Researcher: An aspartate, followed by an arginine on the same strand, marks this site on a type II toxin-antitoxin HicA family toxin from an Anaerolineae bacterium. The binder is a nanobody, numbered sequentially rather than by an antibody scheme.

Target: MSKRAKRLQRIRQNPRNVSLRELQAVLEDFGFVLDRSSGSHHSFVGTINGEAVLLTIPLAHPLKAVYVKQALALIDQVVDESDEEVDEEAAHDQE

Starting binder: QVQLVESGGGLVQPGGSLRLSCAASGFTFSDYSMGWFRQDPGKEREFVAALTGSSGITAYADSVKGRFTISRDNAKNTLYLQMNNPKPEDTAVYYCARIDESGFISDQGAFDYWGQGTQVTVSS

In silico complex, binder last:
């Protein structure tokens, strides 16, 4: 299992206990970049099917799970369009 | 209070050029992605161009690629759309808008504030 797959699996297993630093590292692993930071929100830009997509995350410690799951859903779309193999132990939320 | 005020619209001949401006106030302009949409009477708004914040990524509708250029001047809090070689089908009301929602930057659902619009008419 690759290092980025292990980080992704850890977040999928516990989306209620994710820091901004952890989520940003995973987003960057999958080609997202920080586009805007403020005291209340961070915004990241990624590419899906050649189109730019924005992910805006309200800051909290830990992050609210709904936004972590939203980020994971976008990462899943990036993985689906890539030839890169995602390890088979990437869990569904019920794991 | 967020305000977006478009200007620079008017009548232009095919093959000419026109530059639209959007003056922004009430927020830290340099922090936000911005875009242009246009609308014909009786139709939905159509994406024209977008420019992300600090990452500097641009996107264009296929119908305007190579002819229109989006840019910004953060010192003047102003977004621009340079319209070169306009065609009659570019006739529309052009709207400046700010992005602050998650979503594709070409999707109007990602935009949270809109200007009043400026009319561009390309003569036949």
């Amino acid at each position: 299992m690759s290092k980025r797959a292990k980080r992704l699996q850890r977040i999928r297993q516990n989306p209620r206990n994710v820091s901004l630093r952890e989520l940003q590292a995973v987003l960057e692993d999958f080609g997202f970049v920080l586009d805007r930071s403020s005291g209340s929100h961070h915004s990241f830009v990624g590419t899906i099917n050649g189109e730019a997509v924005l992910l805006t995350i309200p800051l909290a410690h830990p992050l609210k799970a709904v936004y972590v799951k939203q980020a994971l859903a976008l990462i899943d779309q990036v993985v689906d369009e890539s030839d890169e193999e995602v390890d088979e132990e990437a869990a569904h939320d019920q794991e | 209070q967020v305000q977006l005020v478009e200007s620079g619209g008017g009548l232009v001949q095919p093959g000419g050029s026109l530059r639209l401006s959007c003056a922004a106030s009430g927020f830290t302009f340099s922090d936000y992605s911005m875009g242009w949409f246009r609308q014909d009477p009786g139709k939905e708004r159509e994406f024209v161009a977008a420019l992300t914040g600090s990452s500097g990524i641009t996107a264009y509708a296929d119908s305007v690629k190579g002819r229109f250029t989006i840019s910004r001047d953060n010192a003047k809090n102003t977004l621009y759309l340079q319209m070169n070689n306009p065609k009659p089908e570019d006739t529309a009301v052009y709207y400046c808008a700010r992005i602050d929602e998650s979503g594709f930057i070409s999707d109007q659902g990602a935009f949270d504030y809109w200007g009043q619009g400026t009319q561009v008419t390309v003569s036949s």

Modeller: All structures and outcomes here are computed, with no experimental confirmation. That aspartate is the target's D35, which the binder's CDR2 hydrogen-bonds, while CDR1 rests against target R36. CDR3 runs along target residues A52 to T56. Each variant is compared with the template, the best design so far.

Researcher: What do the binder edits D to I at position 31, S to R at 102 and G to D at 103 do to affinity?

Modeller: They sharply reduce predicted affinity. The template has D31 against target R36, S102 bonded to the backbone of target T56, and G103 paired backbone to backbone with target L54. The variant has no reliable placement, and no single edit can be blamed.

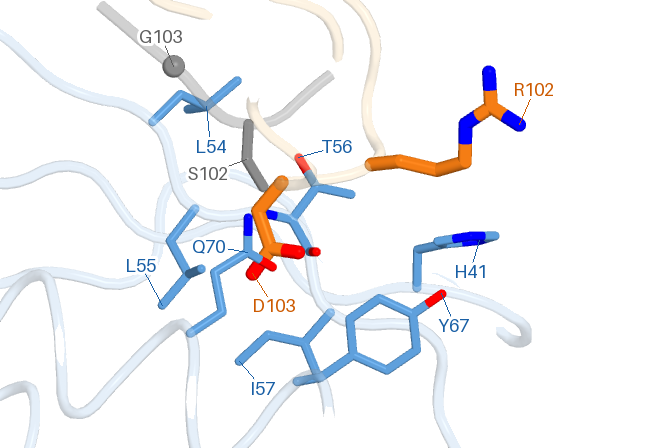
Positions 102 (S to R) and 103 (G to D), overlaid on the template's pose near target L54, L55 and T56, with old side chains gray, new ones orange and target residues blue. Only one of the repeated predictions is pictured each time, with dashes for its possible hydrogen bonds; a bond that most other predictions lack is treated as absent in the text.

Researcher: Rate S to R at position 54 with I to L at 105: helps, hurts or neutral?

Modeller: The pair helps in the prediction and becomes the template. In CDR2, R54 keeps only part of serine's bonding to target D35 but lies against target R36. In CDR3, L105 preserves the backbone pairing with target A52, and binder S106 gains a hydrogen bond to target E51. Either edit could be responsible.

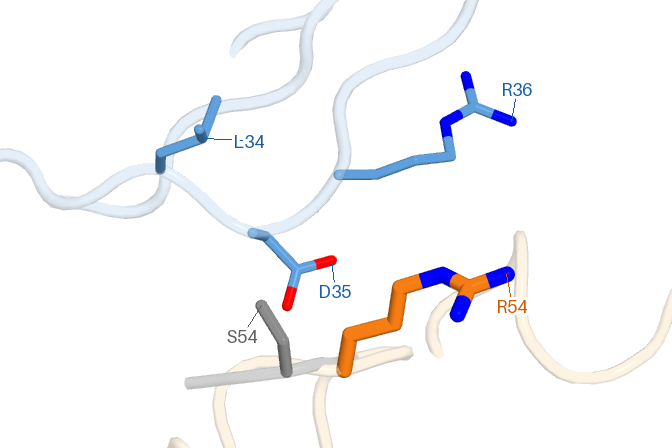
S to R at position 54, beside target L34, D35 and R36.

Researcher: Is T to R at position 52 with F to M at 104 a downgrade?

Modeller: Yes, a large predicted downgrade. Binder T52 bonds to target D35 and touches V45, while binder F104 covers target I48, E51 and V53. The variant finds no convincing pose. Arginine may be too long for threonine's place, but the edits are not separated.

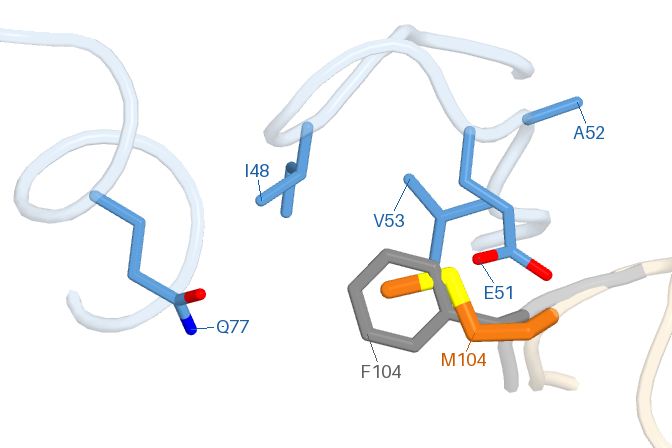
F to M at position 104, near target I48, E51 and V53.

Researcher: How does S to W at position 102 affect affinity?

Modeller: It reduces predicted affinity. Tryptophan reaches target L55 and Q70 but gives up serine's hydrogen bond to the T56 backbone. Binder E101 bonds to T56 instead, so the loop seems to accommodate the ring at a cost.

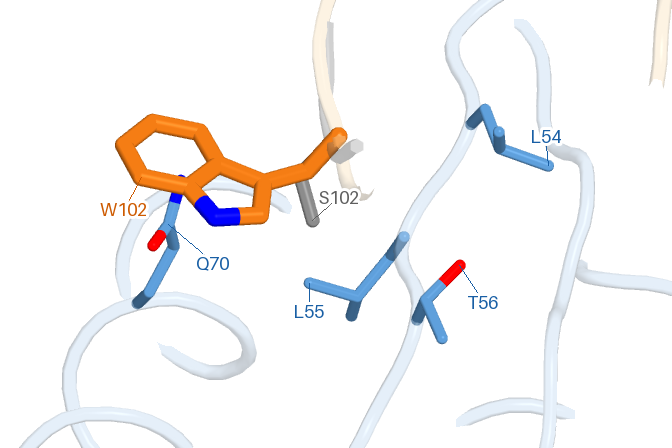
S to W at position 102, with target L55, T56 and Q70.

Researcher: Your rating for G to L at position 103?

Modeller: It hurts badly in the prediction. Glycine's backbone pairs with target L54, and with leucine the complex cannot be placed reliably. A side chain probably crowds that close approach, or disfavors a backbone shape that glycine allows.

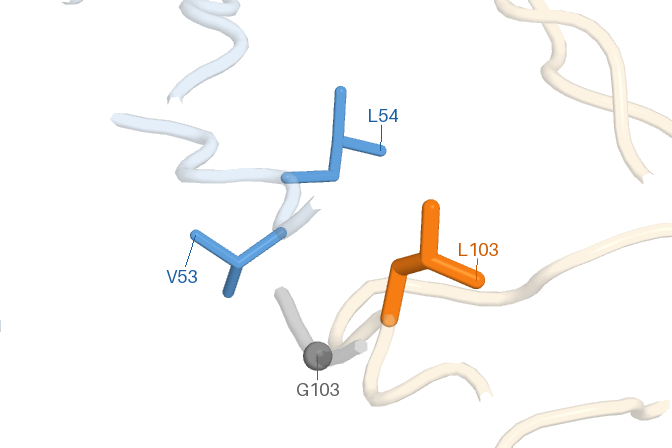
G to L at position 103, overlaid on the template's pose by target V53 and L54.

Researcher: Does D to Y at position 31 count as a downgrade?

Modeller: No, it is predicted to be a lateral move, and the template stands. In CDR1, D31 has a salt bridge and a backbone hydrogen bond to target R36. Tyrosine loses those but lies against target R36 and S38, perhaps making up in surface what it lacks in charge.

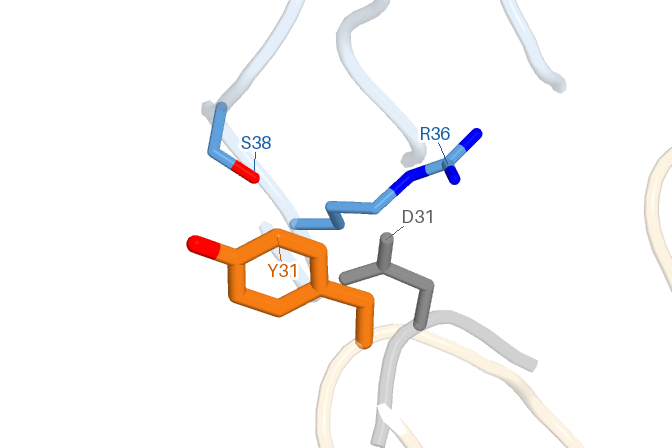
D to Y at position 31, beside target R36 and S38.

Researcher: What happens to affinity with I to G at position 57?

Modeller: Predicted affinity falls. This CDR2 isoleucine rests on target V45, and glycine makes no lasting contact. Binder R54 also leaves target R36, though binder D100 gains a salt bridge there. The lost hydrophobic cover is the likely cost.

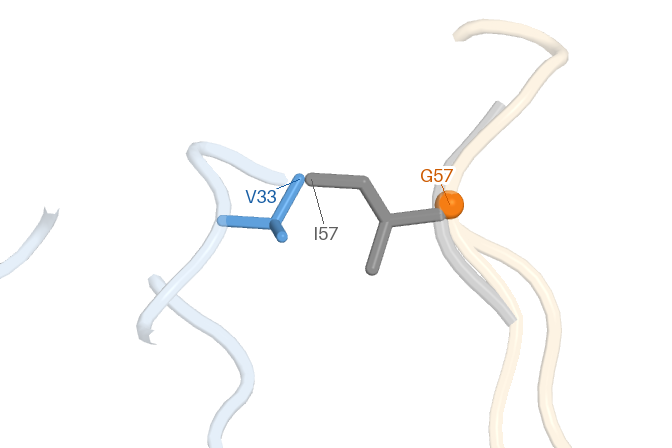
I to G at position 57, with the old binder overlaid on the new pose near target V33.

Researcher: Does S to D at position 102 help or hurt?

Modeller: It hurts in the prediction. Aspartate keeps the hydrogen bond to target T56 and adds contact with L55, so the contacts don't explain the loss. Since tryptophan also does worse, this spot may prefer something small and uncharged.

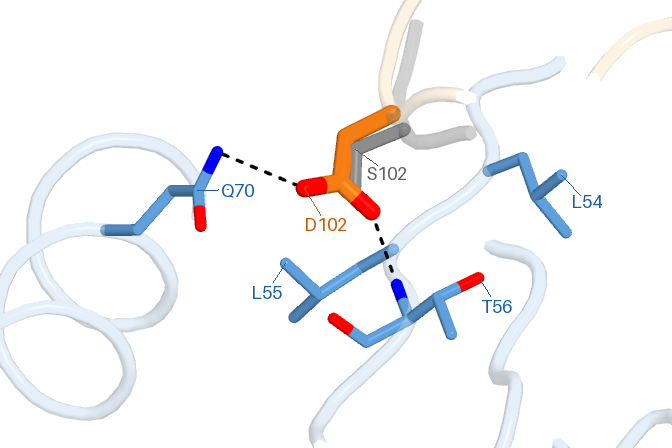
S to D at position 102, with target L55, T56 and Q70.

Researcher: Is G to R at position 103 a step down?

Modeller: Yes, a steep one in the prediction. Glycine's pairing with target L54 gives way to an unresolved pose. A flexible, charged side chain fares like leucine, suggesting a problem of room or backbone shape rather than polarity.

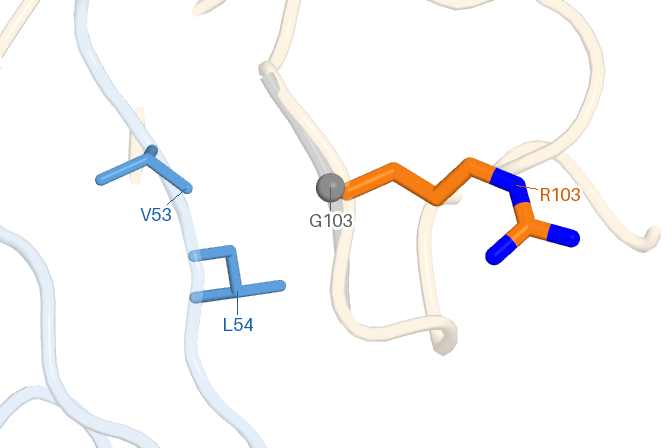
G to R at position 103, near target V53 and L54.

Researcher: What do S to G at position 102 and G to I at 103 do to affinity?

Modeller: They greatly reduce predicted affinity. The original residues bond to target T56 and L54, and the variant has no dependable pose. Shifting the glycine along by one offers no rescue, consistent with a need for it at 103 itself.

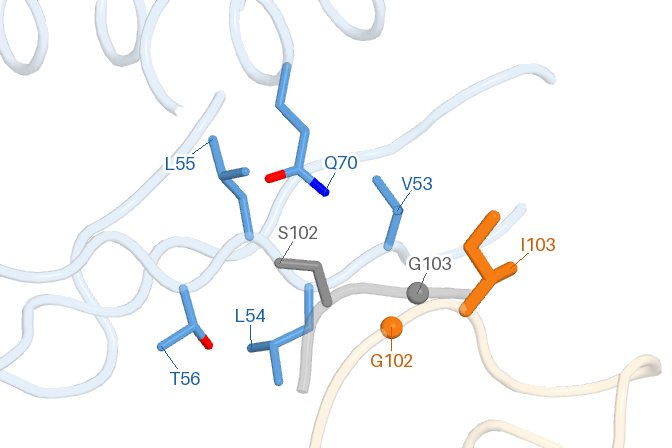
S to G at position 102 and G to I at 103, overlaid on the template's pose along target V53 to T56.

Researcher: How do you rate I to M at position 99?

Modeller: It helps in the prediction and is carried forward. This CDR3 isoleucine only grazes target L54, whereas methionine settles against it, probably because it is longer and more flexible. Binder D31 gains a hydrogen bond to target S38, while binder R54 and S106 let go of target R36 and E51, respectively.

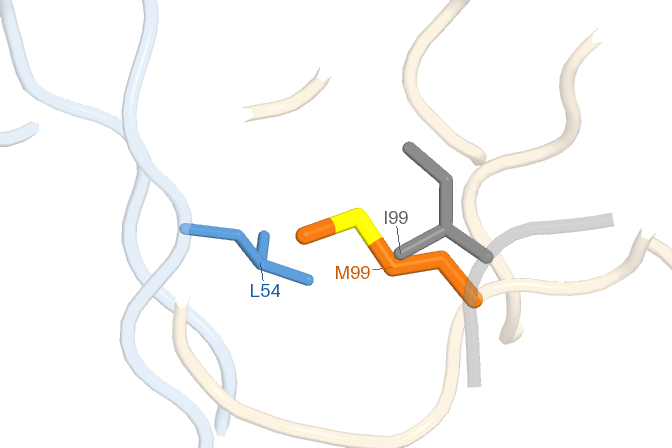
I to M at position 99, beside target L54.

Researcher: Are G to K at position 53, R to H at 54 and M to L at 99 together a downgrade?

Modeller: Yes, a predicted downgrade. Binder positions 53 and 54 lose their backbone bonds to target D35: lysine bonds to target S43 instead, and histidine rests against D35 and R36. L99 still touches target L54, but binder D31 loses contacts with target R36 and S38. Disturbed bonding around D35 is a plausible cause, though no edit is isolated.

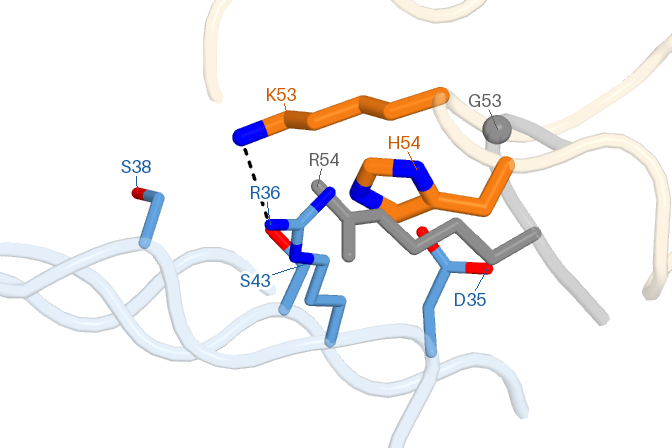
G to K at position 53 and R to H at 54, near target D35, R36, S38 and S43.

Researcher: How does affinity respond to S to N at position 55, M to F at 99 and L to Y at 105?

Modeller: It drops in the prediction. N55 trades serine's side-chain bond to target D35 for one to the L34 backbone. Both new rings touch target L54, and Y105 stays paired with target A52 but leaves V53. Binder T52 and D31 lose contacts too, so the bulkier set may shift the fit.

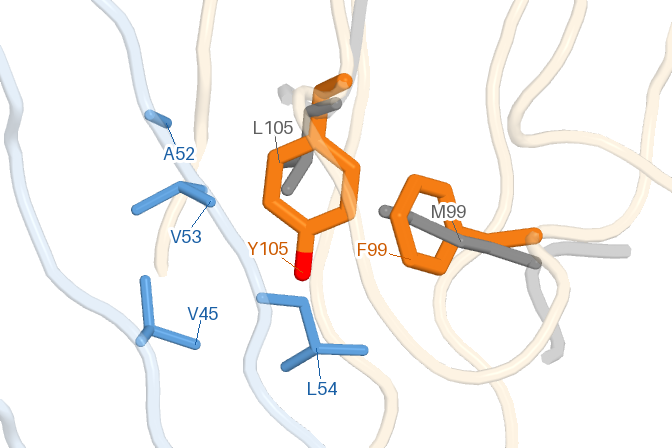
M to F at position 99 and L to Y at 105, near target V45, A52, V53 and L54.

Researcher: Rate S to V at position 33, F to R at 104 and D to A at 112.

Modeller: Together they help in the prediction, giving a new template. In CDR1, V33 presses against target L54, which serine only brushed. R104 exchanges phenylalanine's packing for a salt bridge to target E51 and a hydrogen bond to the I48 backbone. Position 112 makes no stable contact either way. Both new interactions suit their partners, but the credit cannot be divided.

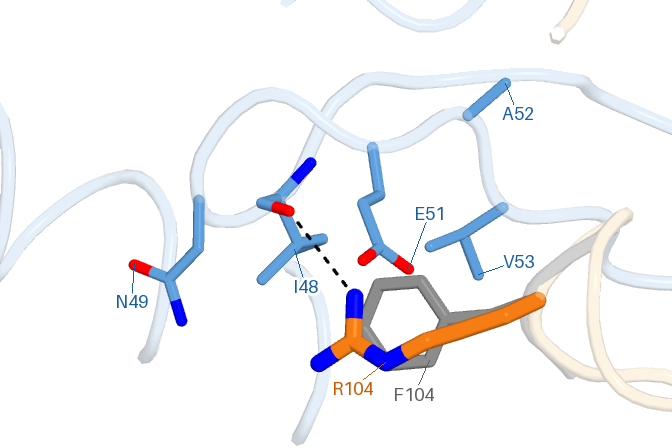
F to R at position 104, near target I48, N49 and E51.

Researcher: Is D to S at position 31 with S to D at 55 a downgrade?

Modeller: Yes, a large one in the prediction. S31 stays against target R36 but loses the salt bridge and the bond to S38. D55 replaces a hydroxyl bonded to target D35 with a like charge. Repulsion is the likelier culprit, since tyrosine at 31 loses that salt bridge with little effect.

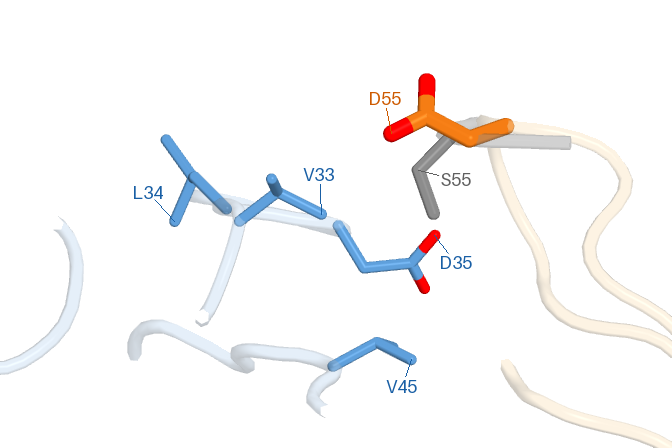
S to D at position 55, near target V33, L34, D35 and V45.

Researcher: What does S to G at position 55 do to affinity?

Modeller: It reduces predicted affinity. Serine holds target D35 through both backbone and side chain, while glycine keeps no persistent contact. No charge is added here, so the serine itself appears to contribute.

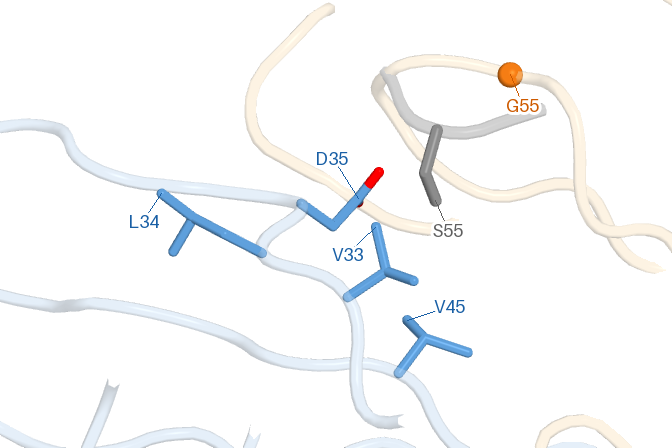
S to G at position 55, near target L34 and D35.

Researcher: And T to S at position 52 with S to Q at 106: helps, hurts or neutral?

Modeller: Neutral in the prediction, so the template stays. S52 only skims target D35 and V45, which threonine engages, while position 106 hardly meets target E51 either way. Binder S55 and I57 gain contact with target V33, which may compensate.

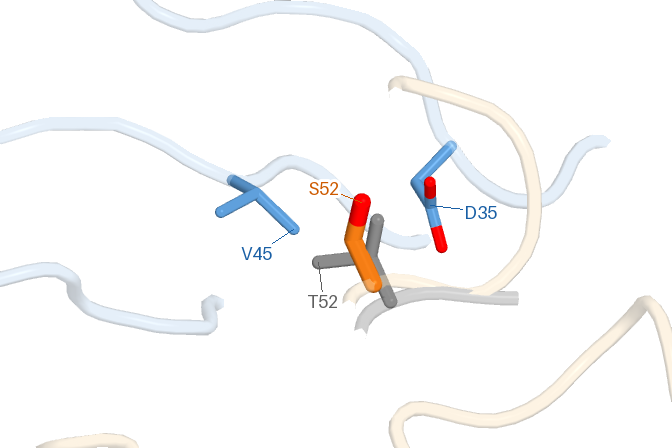
T to S at position 52, beside target D35 and V45.

Researcher: Which design comes out best overall?

Modeller: The template carrying V33, R54, M99, R104, L105 and A112. It is predicted to bind far better than the start, with a confidently modelled interface.

Final binder: QVQLVESGGGLVQPGGSLRLSCAASGFTFSDYVMGWFRQDPGKEREFVAALTGRSGITAYADSVKGRFTISRDNAKNTLYLQMNNPKPEDTAVYYCARMDESGRLSDQGAFAYWGQGTQVTVSS

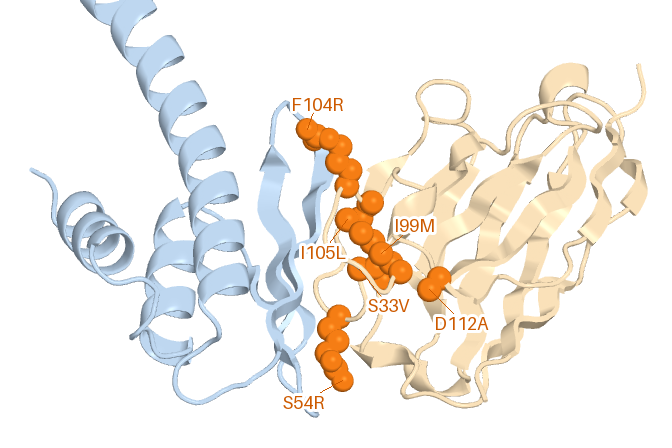
The final complex, with the target pale blue, the binder pale orange and side chains that differ from the start as orange spheres.

Researcher: What does this target want from a binder?

Modeller: The predictions favor a CDR2 that surrounds target D35 with backbone and hydroxyl hydrogen bonds, notably from S55, while hydrophobic I57 covers target V45. They favor a CDR3 paired with the target's strand through G103 and L105, with a small, neutral serine at 102 bonding to T56.

Target L54 suits nonpolar neighbours, with methionine at binder position 99 the best supported. V33, R54, L105 and the R104 that faces target E51 each arrive only in combinations. Position 31 accepts aspartate or tyrosine against target R36.

The predictions argue against a side chain at 103, bulk or negative charge at 102, glycine at 55 or 57, and probably any acid next to target D35.